Researcher: The target is a DUF2218 domain-containing protein: MTTAEGLVTTGRADRYLDQFAKHLAHQPGGIQARSDPDGSLLVDFGGATCRLRATADSLILYAEAAAPEELGGLQRRLTERLEQLGRRDGLAVRWSPDFIAAAPSEAGDHRGHGHHR

The starting minibinder is: SRREYRRDLREGRRLARGVERLERRDPGSITEGERFLIRMFKRAFREYAAQPPTAEEQAFMQEFMRVVRRLLRRKARARAAQ

The predicted pose of the binder on its target:
């Protein structure tokens, strides 16, 4: 399982969260979305999920997937759609460095610097 | 730069202490989104402090610190207005 954290700095975070939820409700395009009672939006891209939460000054994203390719695909899709929605405000999604990807003991070509739990 | 990184570490530690004070003194004021932001900030700053950052990591951390700083300022204003 791999994860990524995203940050969007905006004073209109609750407005964008609402707009994004409404967009997905009307044009899901194979994407399932659910608004939860705590005010968050859970988005499911088939094999990857992302929970979006708003604060006064930010939109915060927590993405999870079983595999790195699925996580990367979700990140690209969400970034594209959110930045398009917020184009007039110059919205930019900034994703954390992906050393959180909880690679099994297989850390690729290096000694894990990552923050394993 | 190295001097900028050292300033970031001082500021990040100050902010971490500030969020910990908020959590102790007024936990009921913290929304779910803010709790998530605080958790993400603490994790990101721990990693940032562990080794010198790339330029991208530095930009990310500086943006994160700005958002957390605004959170703390908002909470302080709300508390003063009570």
């Amino acid at each position: 399982m791999t994860t990524a954290e995203g940050l969007v700095t905006t004073g209109r975070a609750d407005r964008y969260l609402d707009q994004f939820a409404k967009h997905l409700a009307h044009q899901p395009g194979g994407i399932q979305a659910r608004s939860d009672p705590d005010g968050s939006l859970l988005v499911d891209f088939g094999g990857a999920t992302c929970r979006l939460r708003a604060t006064a000054d930010s939109l915060i994203l927590y993405a999870e997937a079983a595999a790195p390719e699925e996580l990367g695909g979700l990140q690209r899709r969400l970034t594209e759609r959110l930045e398009q929605l917020g184009r007039r405000d110059g919205l930019a999604v900034r994703w954390s460095p992906d050393f959180i990807a909880a690679a099994p003991s297989e850390a690729g070509d290096h000694r894990g610097h990552g923050h394993h739990r | 730069s190295r001097r900028e990184y050292r300033r970031d570490l001082r500021e990040g530690r100050r902010l971490a202490r500030g969020v910990e004070r908020l959590e102790r003194r007024d936990p009921g004021s913290i929304t779910e989104g803010e709790r998530f932001l605080i958790r993400m900030f603490k994790r990101a700053f721990r990693e940032y402090a562990a080794q010198p950052p790339t330029a991208e990591e530095q930009a990310f951390m500086q943006e994160f610190m700005r958002v957390v700083r605004r959170l703390l300022r908002r909470k302080a204003r709300a508390r003063a207005a009570q």

Modeller: Every structure and binding outcome here is predicted, and none is measured.

Researcher: Does R43V in the binder compromise recognition of the target?

Modeller: Yes, predicted recognition suffers. Arg43, on the binder's second helix, forms a salt bridge with target Glu5. Valine is short and uncharged, so it cannot replace that pairing, and the mutant has no reliable docked arrangement.

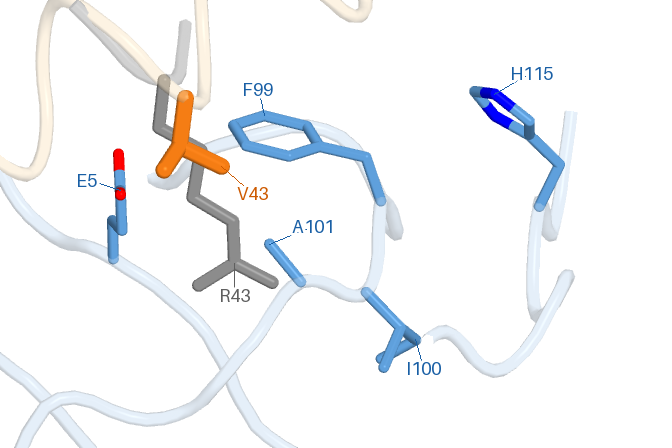
R43V, with the old side chain in gray, the new one in orange, and target residues including Glu5, Phe99 and Ile100 in blue. Throughout, dashed lines are the polar contacts of just the one model drawn; the discussion ignores those that don't recur across predictions.

Researcher: Rate R43W as positive, negative or null for affinity.

Modeller: Negative, the prediction says. Again the binder cannot be placed with confidence, which suggests that bulk is no substitute for the charge facing target Glu5. The starting design stays.

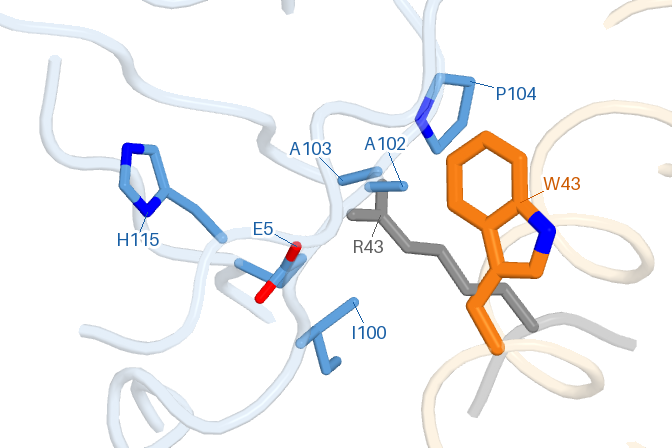
R43W with target Glu5 and Ile100.

Researcher: Suppose E57Q is introduced. What happens to binding?

Modeller: It is predicted to improve greatly. On the binder's third helix, Glu57 rests against target Pro97, whereas glutamine meets Phe99 in the same target loop. Removing a negative charge near target Asp98 may relieve repulsion. This becomes the best design so far.

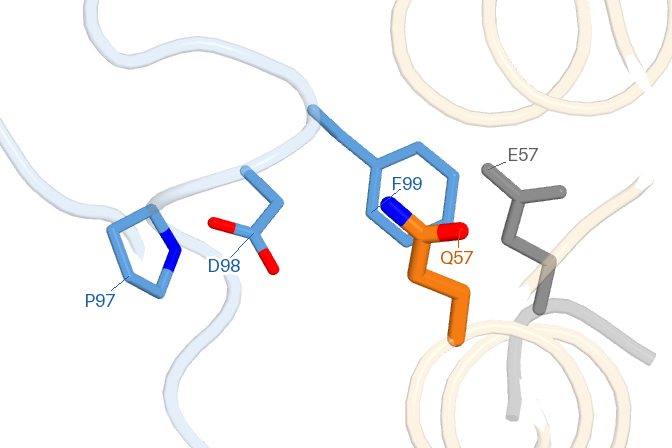
E57Q with target Pro97, Asp98 and Phe99.

Researcher: Is R43Y, added to that, a gain-of-affinity mutation?

Modeller: No, predicted affinity drops sharply. Tyrosine touches target Ile100 but gives up the salt bridge to target Glu5. All three neutral replacements do worse, so the charge pair probably matters. The binder keeps Arg43.

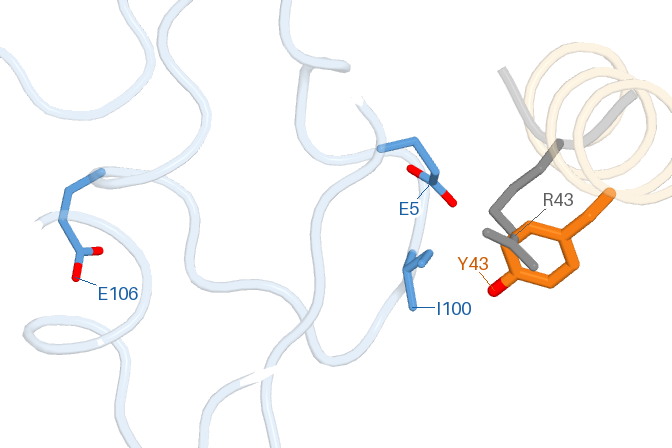
R43Y with target Glu5, Ile100 and Glu106.

Researcher: Can the F36Q mutant out-bind the best design so far?

Modeller: Yes, it is predicted to, and F36Q is carried forward. Phe36, on the binder's second helix, lies against target strand residues Arg53, Ile60 and Tyr62. Glutamine keeps the first two, and its polar amide may suit the neighbouring arginine. Elsewhere, binder Gln51 gains a hydrogen bond to the backbone of target Phe99 and binder Glu63 a salt bridge to target Arg94, while binder Val67 leaves target Ser58. The benefit may be partly indirect.

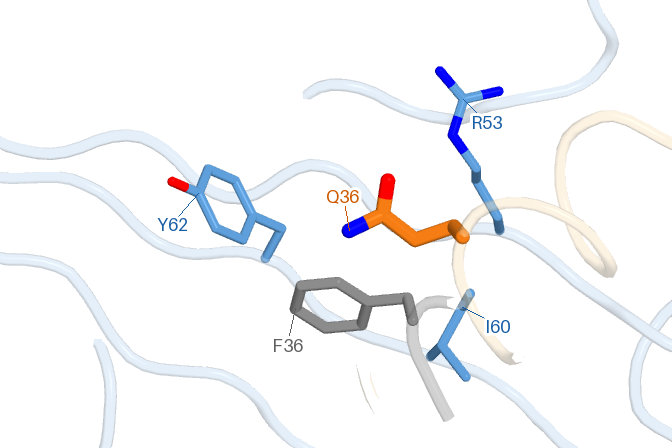
F36Q with target Arg53, Ile60 and Tyr62.

Researcher: Does M40N compromise recognition?

Modeller: Yes, severely, in the prediction. Binder Met40 spans target Glu5 and Ile60, but the shorter, polar asparagine reaches only Glu5, probably leaving a hydrophobic spot poorly covered. Binder Gln51 and Gln57 also lose hydrogen bonds to the target backbone, and binder Glu56 leaves target Pro97. Methionine stays.

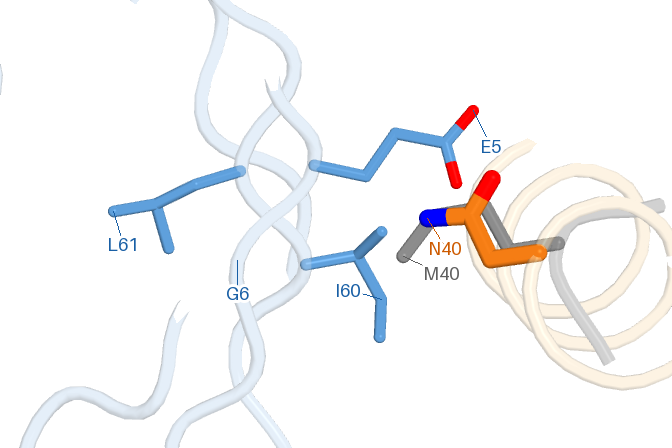
M40N with target Glu5 and Ile60.

Researcher: How would you rate R74P for affinity?

Modeller: Negative, as modelled, so it is dropped. Arg74, on the binder's third helix, touches target Ala56 and forms a salt bridge with target Asp57. Proline makes no lasting contact and, lacking a backbone NH, may disturb the helix. The binder shifts, gaining contacts such as its Glu32 with target Arg53 and losing others, including its Leu37 with target Thr55.

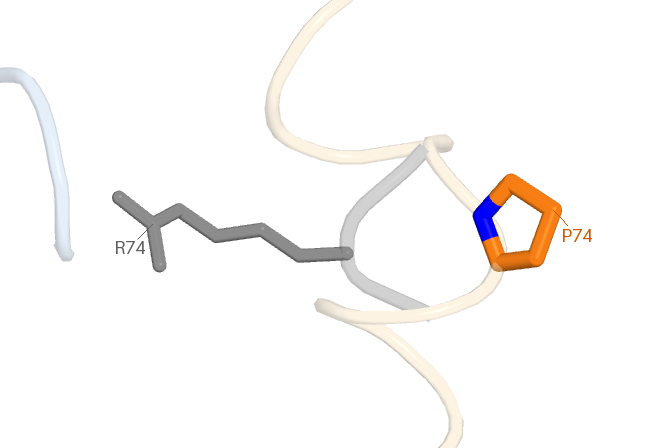
R74P, with the old binder overlaid on the new pose.

Researcher: Suppose the binder carries Q36H. What happens?

Modeller: Binding is expected to weaken. Histidine keeps target Ile60 but trades target Arg53 for Tyr62. Both rings tried here touch that tyrosine and trail glutamine, so a flexible amide may simply fit better. Glutamine remains.

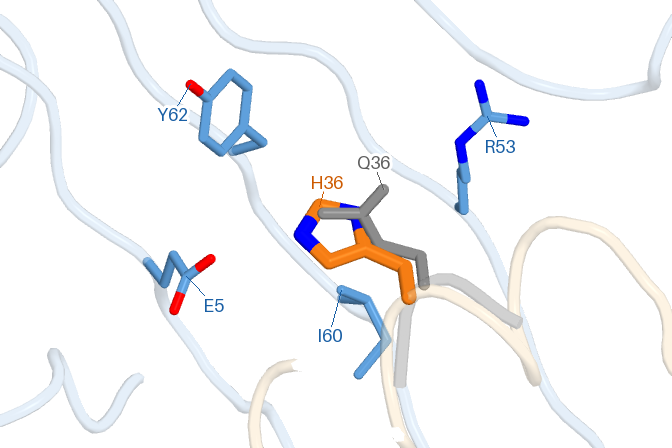
Q36H with target Arg53, Ile60 and Tyr62.

Researcher: Is Q57K a gain-of-affinity mutation?

Modeller: No, it reduces predicted affinity. In the best design so far, binder Gln57 sits against target Pro97 and Phe99 and hydrogen-bonds to the backbone of target Asp98. Lysine holds none of these, and binder Glu47, Gln51 and Glu56 lose contacts with that loop too. Glutamine stays, and since it beats both charged residues, its advantage probably involves the amide's fit as well as charge.

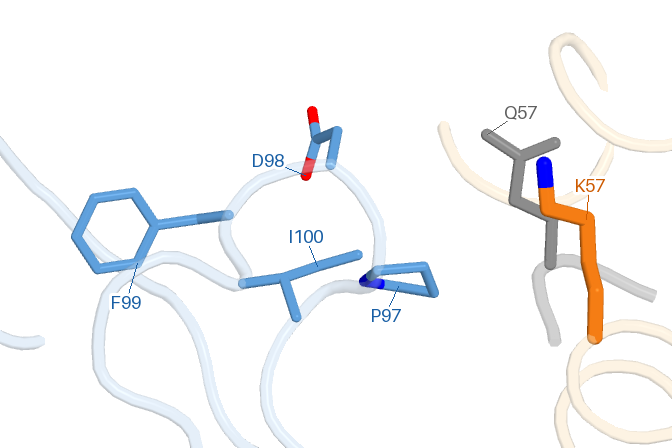
Q57K with target Pro97, Asp98 and Phe99.

Researcher: Can F64L out-bind the best design so far?

Modeller: Yes, computed binding improves, and F64L is kept. At this third-helix position, both side chains contact Leu7 on a target strand. The smaller leucine may settle there more easily, but the contacts do not explain the gain. Binder Gln51 even loses its hydrogen bond to target Phe99, and binder Glu63 its salt bridge to target Arg94, so neither looks essential.

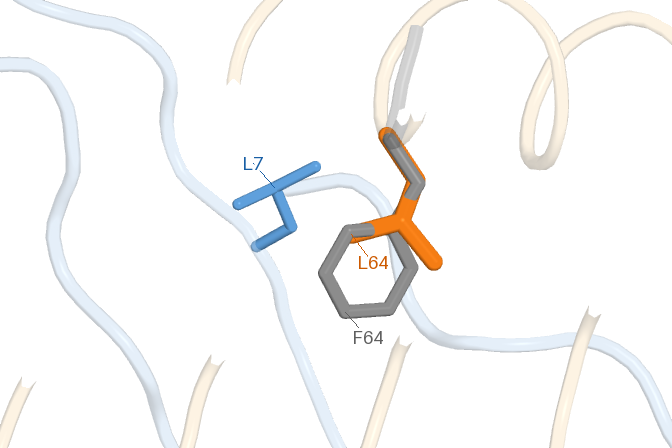
F64L with target Leu7.

Researcher: Does E32K compromise recognition?

Modeller: No, predicted recognition is about the same, and the mutation is not adopted. Binder Glu32 only grazes target Arg53, while lysine lies against it and forms a salt bridge with target Asp38. That pairing may only repay the cost of shedding water from the charges.

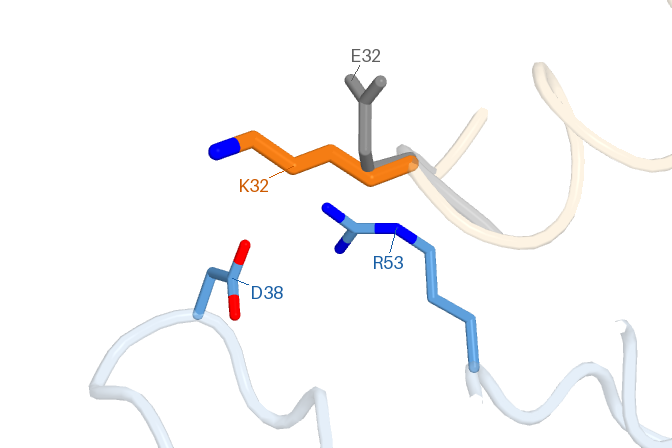
E32K with target Asp38 and Arg53.

Researcher: Is E56R positive, negative or null for affinity?

Modeller: Null, by prediction, so glutamate stays. Either side chain leans on target Pro97, suggesting that charge matters little to this contact. Binder Leu37 loses touch with target Thr55, with no evident net cost.

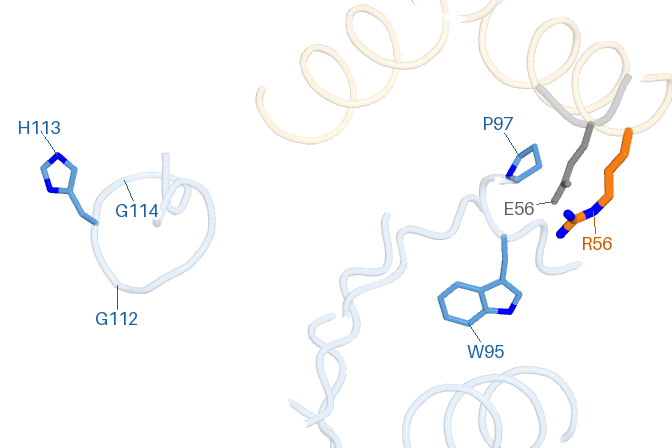
E56R with target Trp95 and Pro97.

Researcher: What would happen to binding with E34V?

Modeller: Little change is expected, and it is not kept. Valine touches target Thr55 as binder Glu34 does, so the acid seems dispensable. Binder Ala44 gains contact with target Phe99, while binder Leu37 parts from target Thr55.

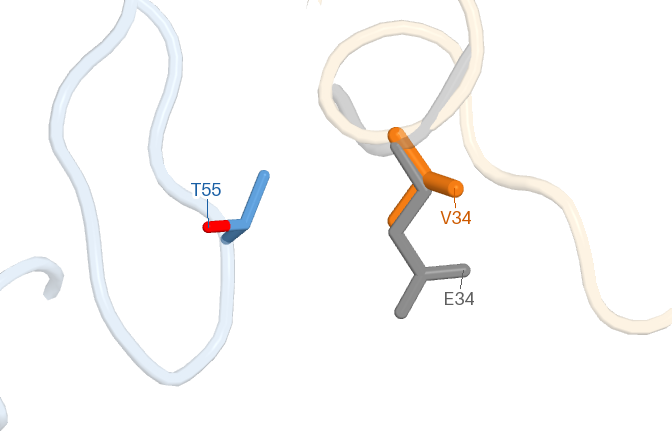
E34V with target Thr55.

Researcher: Does E63M bring a gain in affinity?

Modeller: No, modelled affinity is essentially unchanged. Methionine preserves binder Glu63's contacts with target Leu7 and Arg94 but loses the hydrogen bond to target Thr9. Binder Phe60 takes over from Val67 against target Leu7, and binder Ala44 meets target Phe99, so nonpolar contact may offset the lost bond. Glutamate is retained.

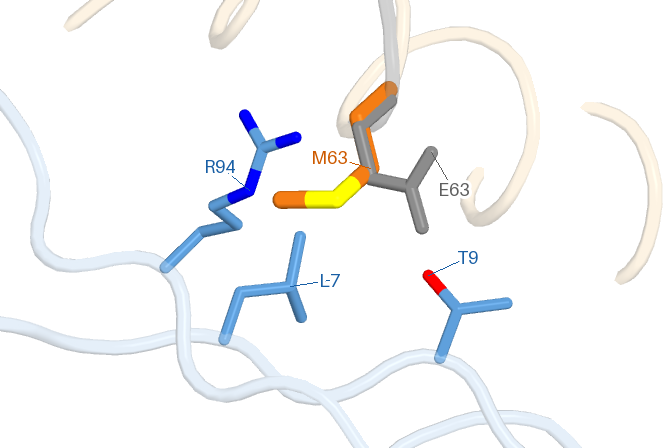
E63M with target Leu7, Thr9 and Arg94.

Researcher: Can L37H out-bind the best design so far?

Modeller: No, it is predicted to fall far short. Leu37, on the binder's second helix, sits on target strand residues Thr55 and Ile60. Histidine keeps both and adds a hydrogen bond to target Ser58, but that may not pay for burying a polar ring against the isoleucine.

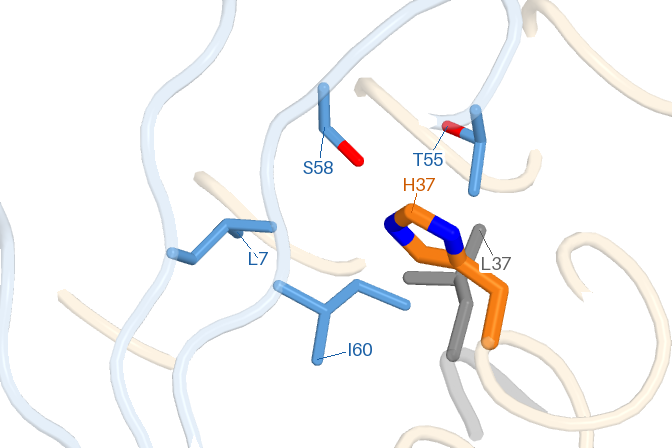
L37H with target Thr55, Ser58 and Ile60.

Researcher: Does L37Y compromise recognition?

Modeller: Yes, predicted recognition is much poorer. Tyrosine still meets target Thr55 and Ile60, and binder Ala44 gains target Phe99, so the contacts alone do not explain it. Taken with histidine, this suggests that a rigid, polar ring fits badly here. Leucine stays.

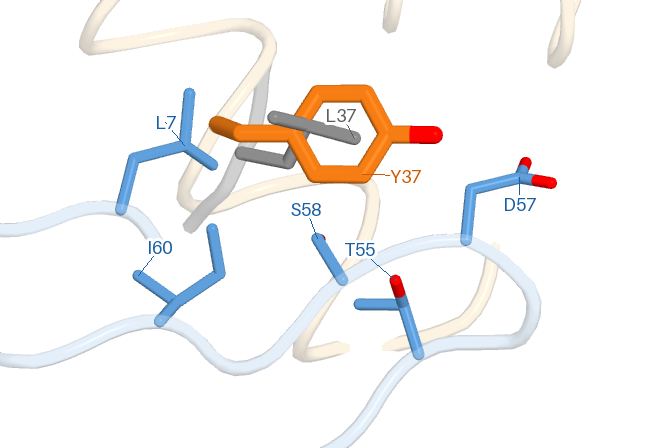
L37Y with target Thr55, Ser58 and Ile60.

Researcher: How does A44I rate for affinity?

Modeller: Null, according to the prediction, so it is left out. Binder Ala44 only brushes target Phe99. Isoleucine makes fuller contact, and binder Phe60 reaches target Leu7, so there appears to be room for bulk but no reward for it.

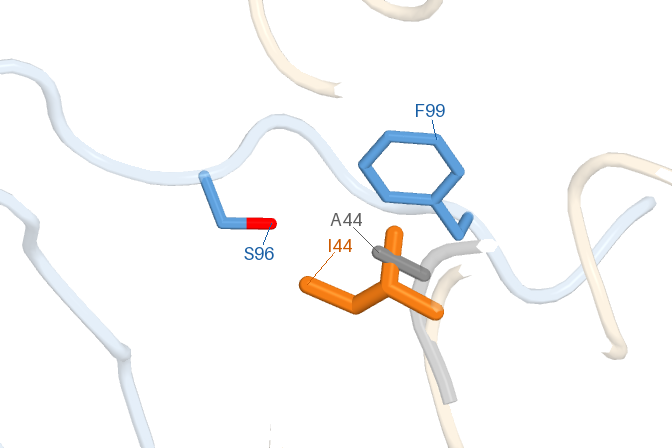
A44I with target Ser96 and Phe99.

Researcher: Which design is best overall?

Modeller: F36Q/E57Q/F64L, which has a confidently modelled interface and is predicted to bind far better than the start: SRREYRRDLREGRRLARGVERLERRDPGSITEGERQLIRMFKRAFREYAAQPPTAEQQAFMQELMRVVRRLLRRKARARAAQ

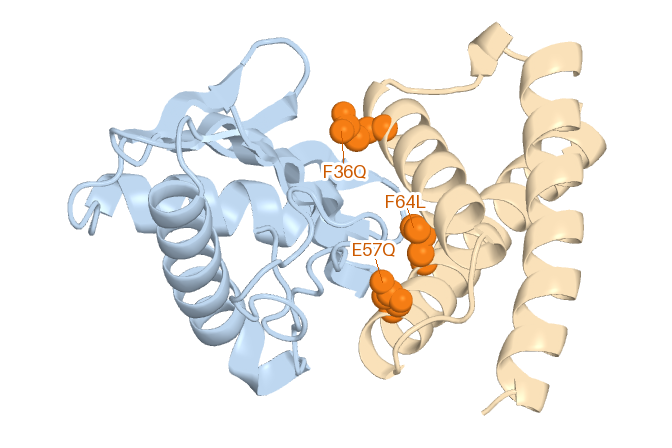
The whole complex, with the target in pale blue, the binder in pale orange and the F36Q/E57Q/F64L side chains as orange spheres.

Researcher: What does this target want from a binder?

Modeller: The predictions favor two helices covering its strands and adjoining loops with a nonpolar, nonaromatic centre: binder Leu37 and Met40 on target Ile60, and binder Leu64 on target Leu7. Around that, they favor binder Arg43 paired with target Glu5, and probably binder Arg74 with target Asp57, although proline alone cannot separate charge from helix shape. Glutamine is preferred at binder position 36, beside target Ile60, and especially at 57, against the target's Pro97 to Phe99 loop. Binder Phe60 also lines that loop, but no mutant tests it.

Binder positions 32, 34, 44, 56 and 63 tolerate the mutations tried, with no predicted gain. The predictions disfavor neutral replacements at 43, polar rings at 37, a short polar side chain at 40, rings at 36, either charge at 57 and proline at 74.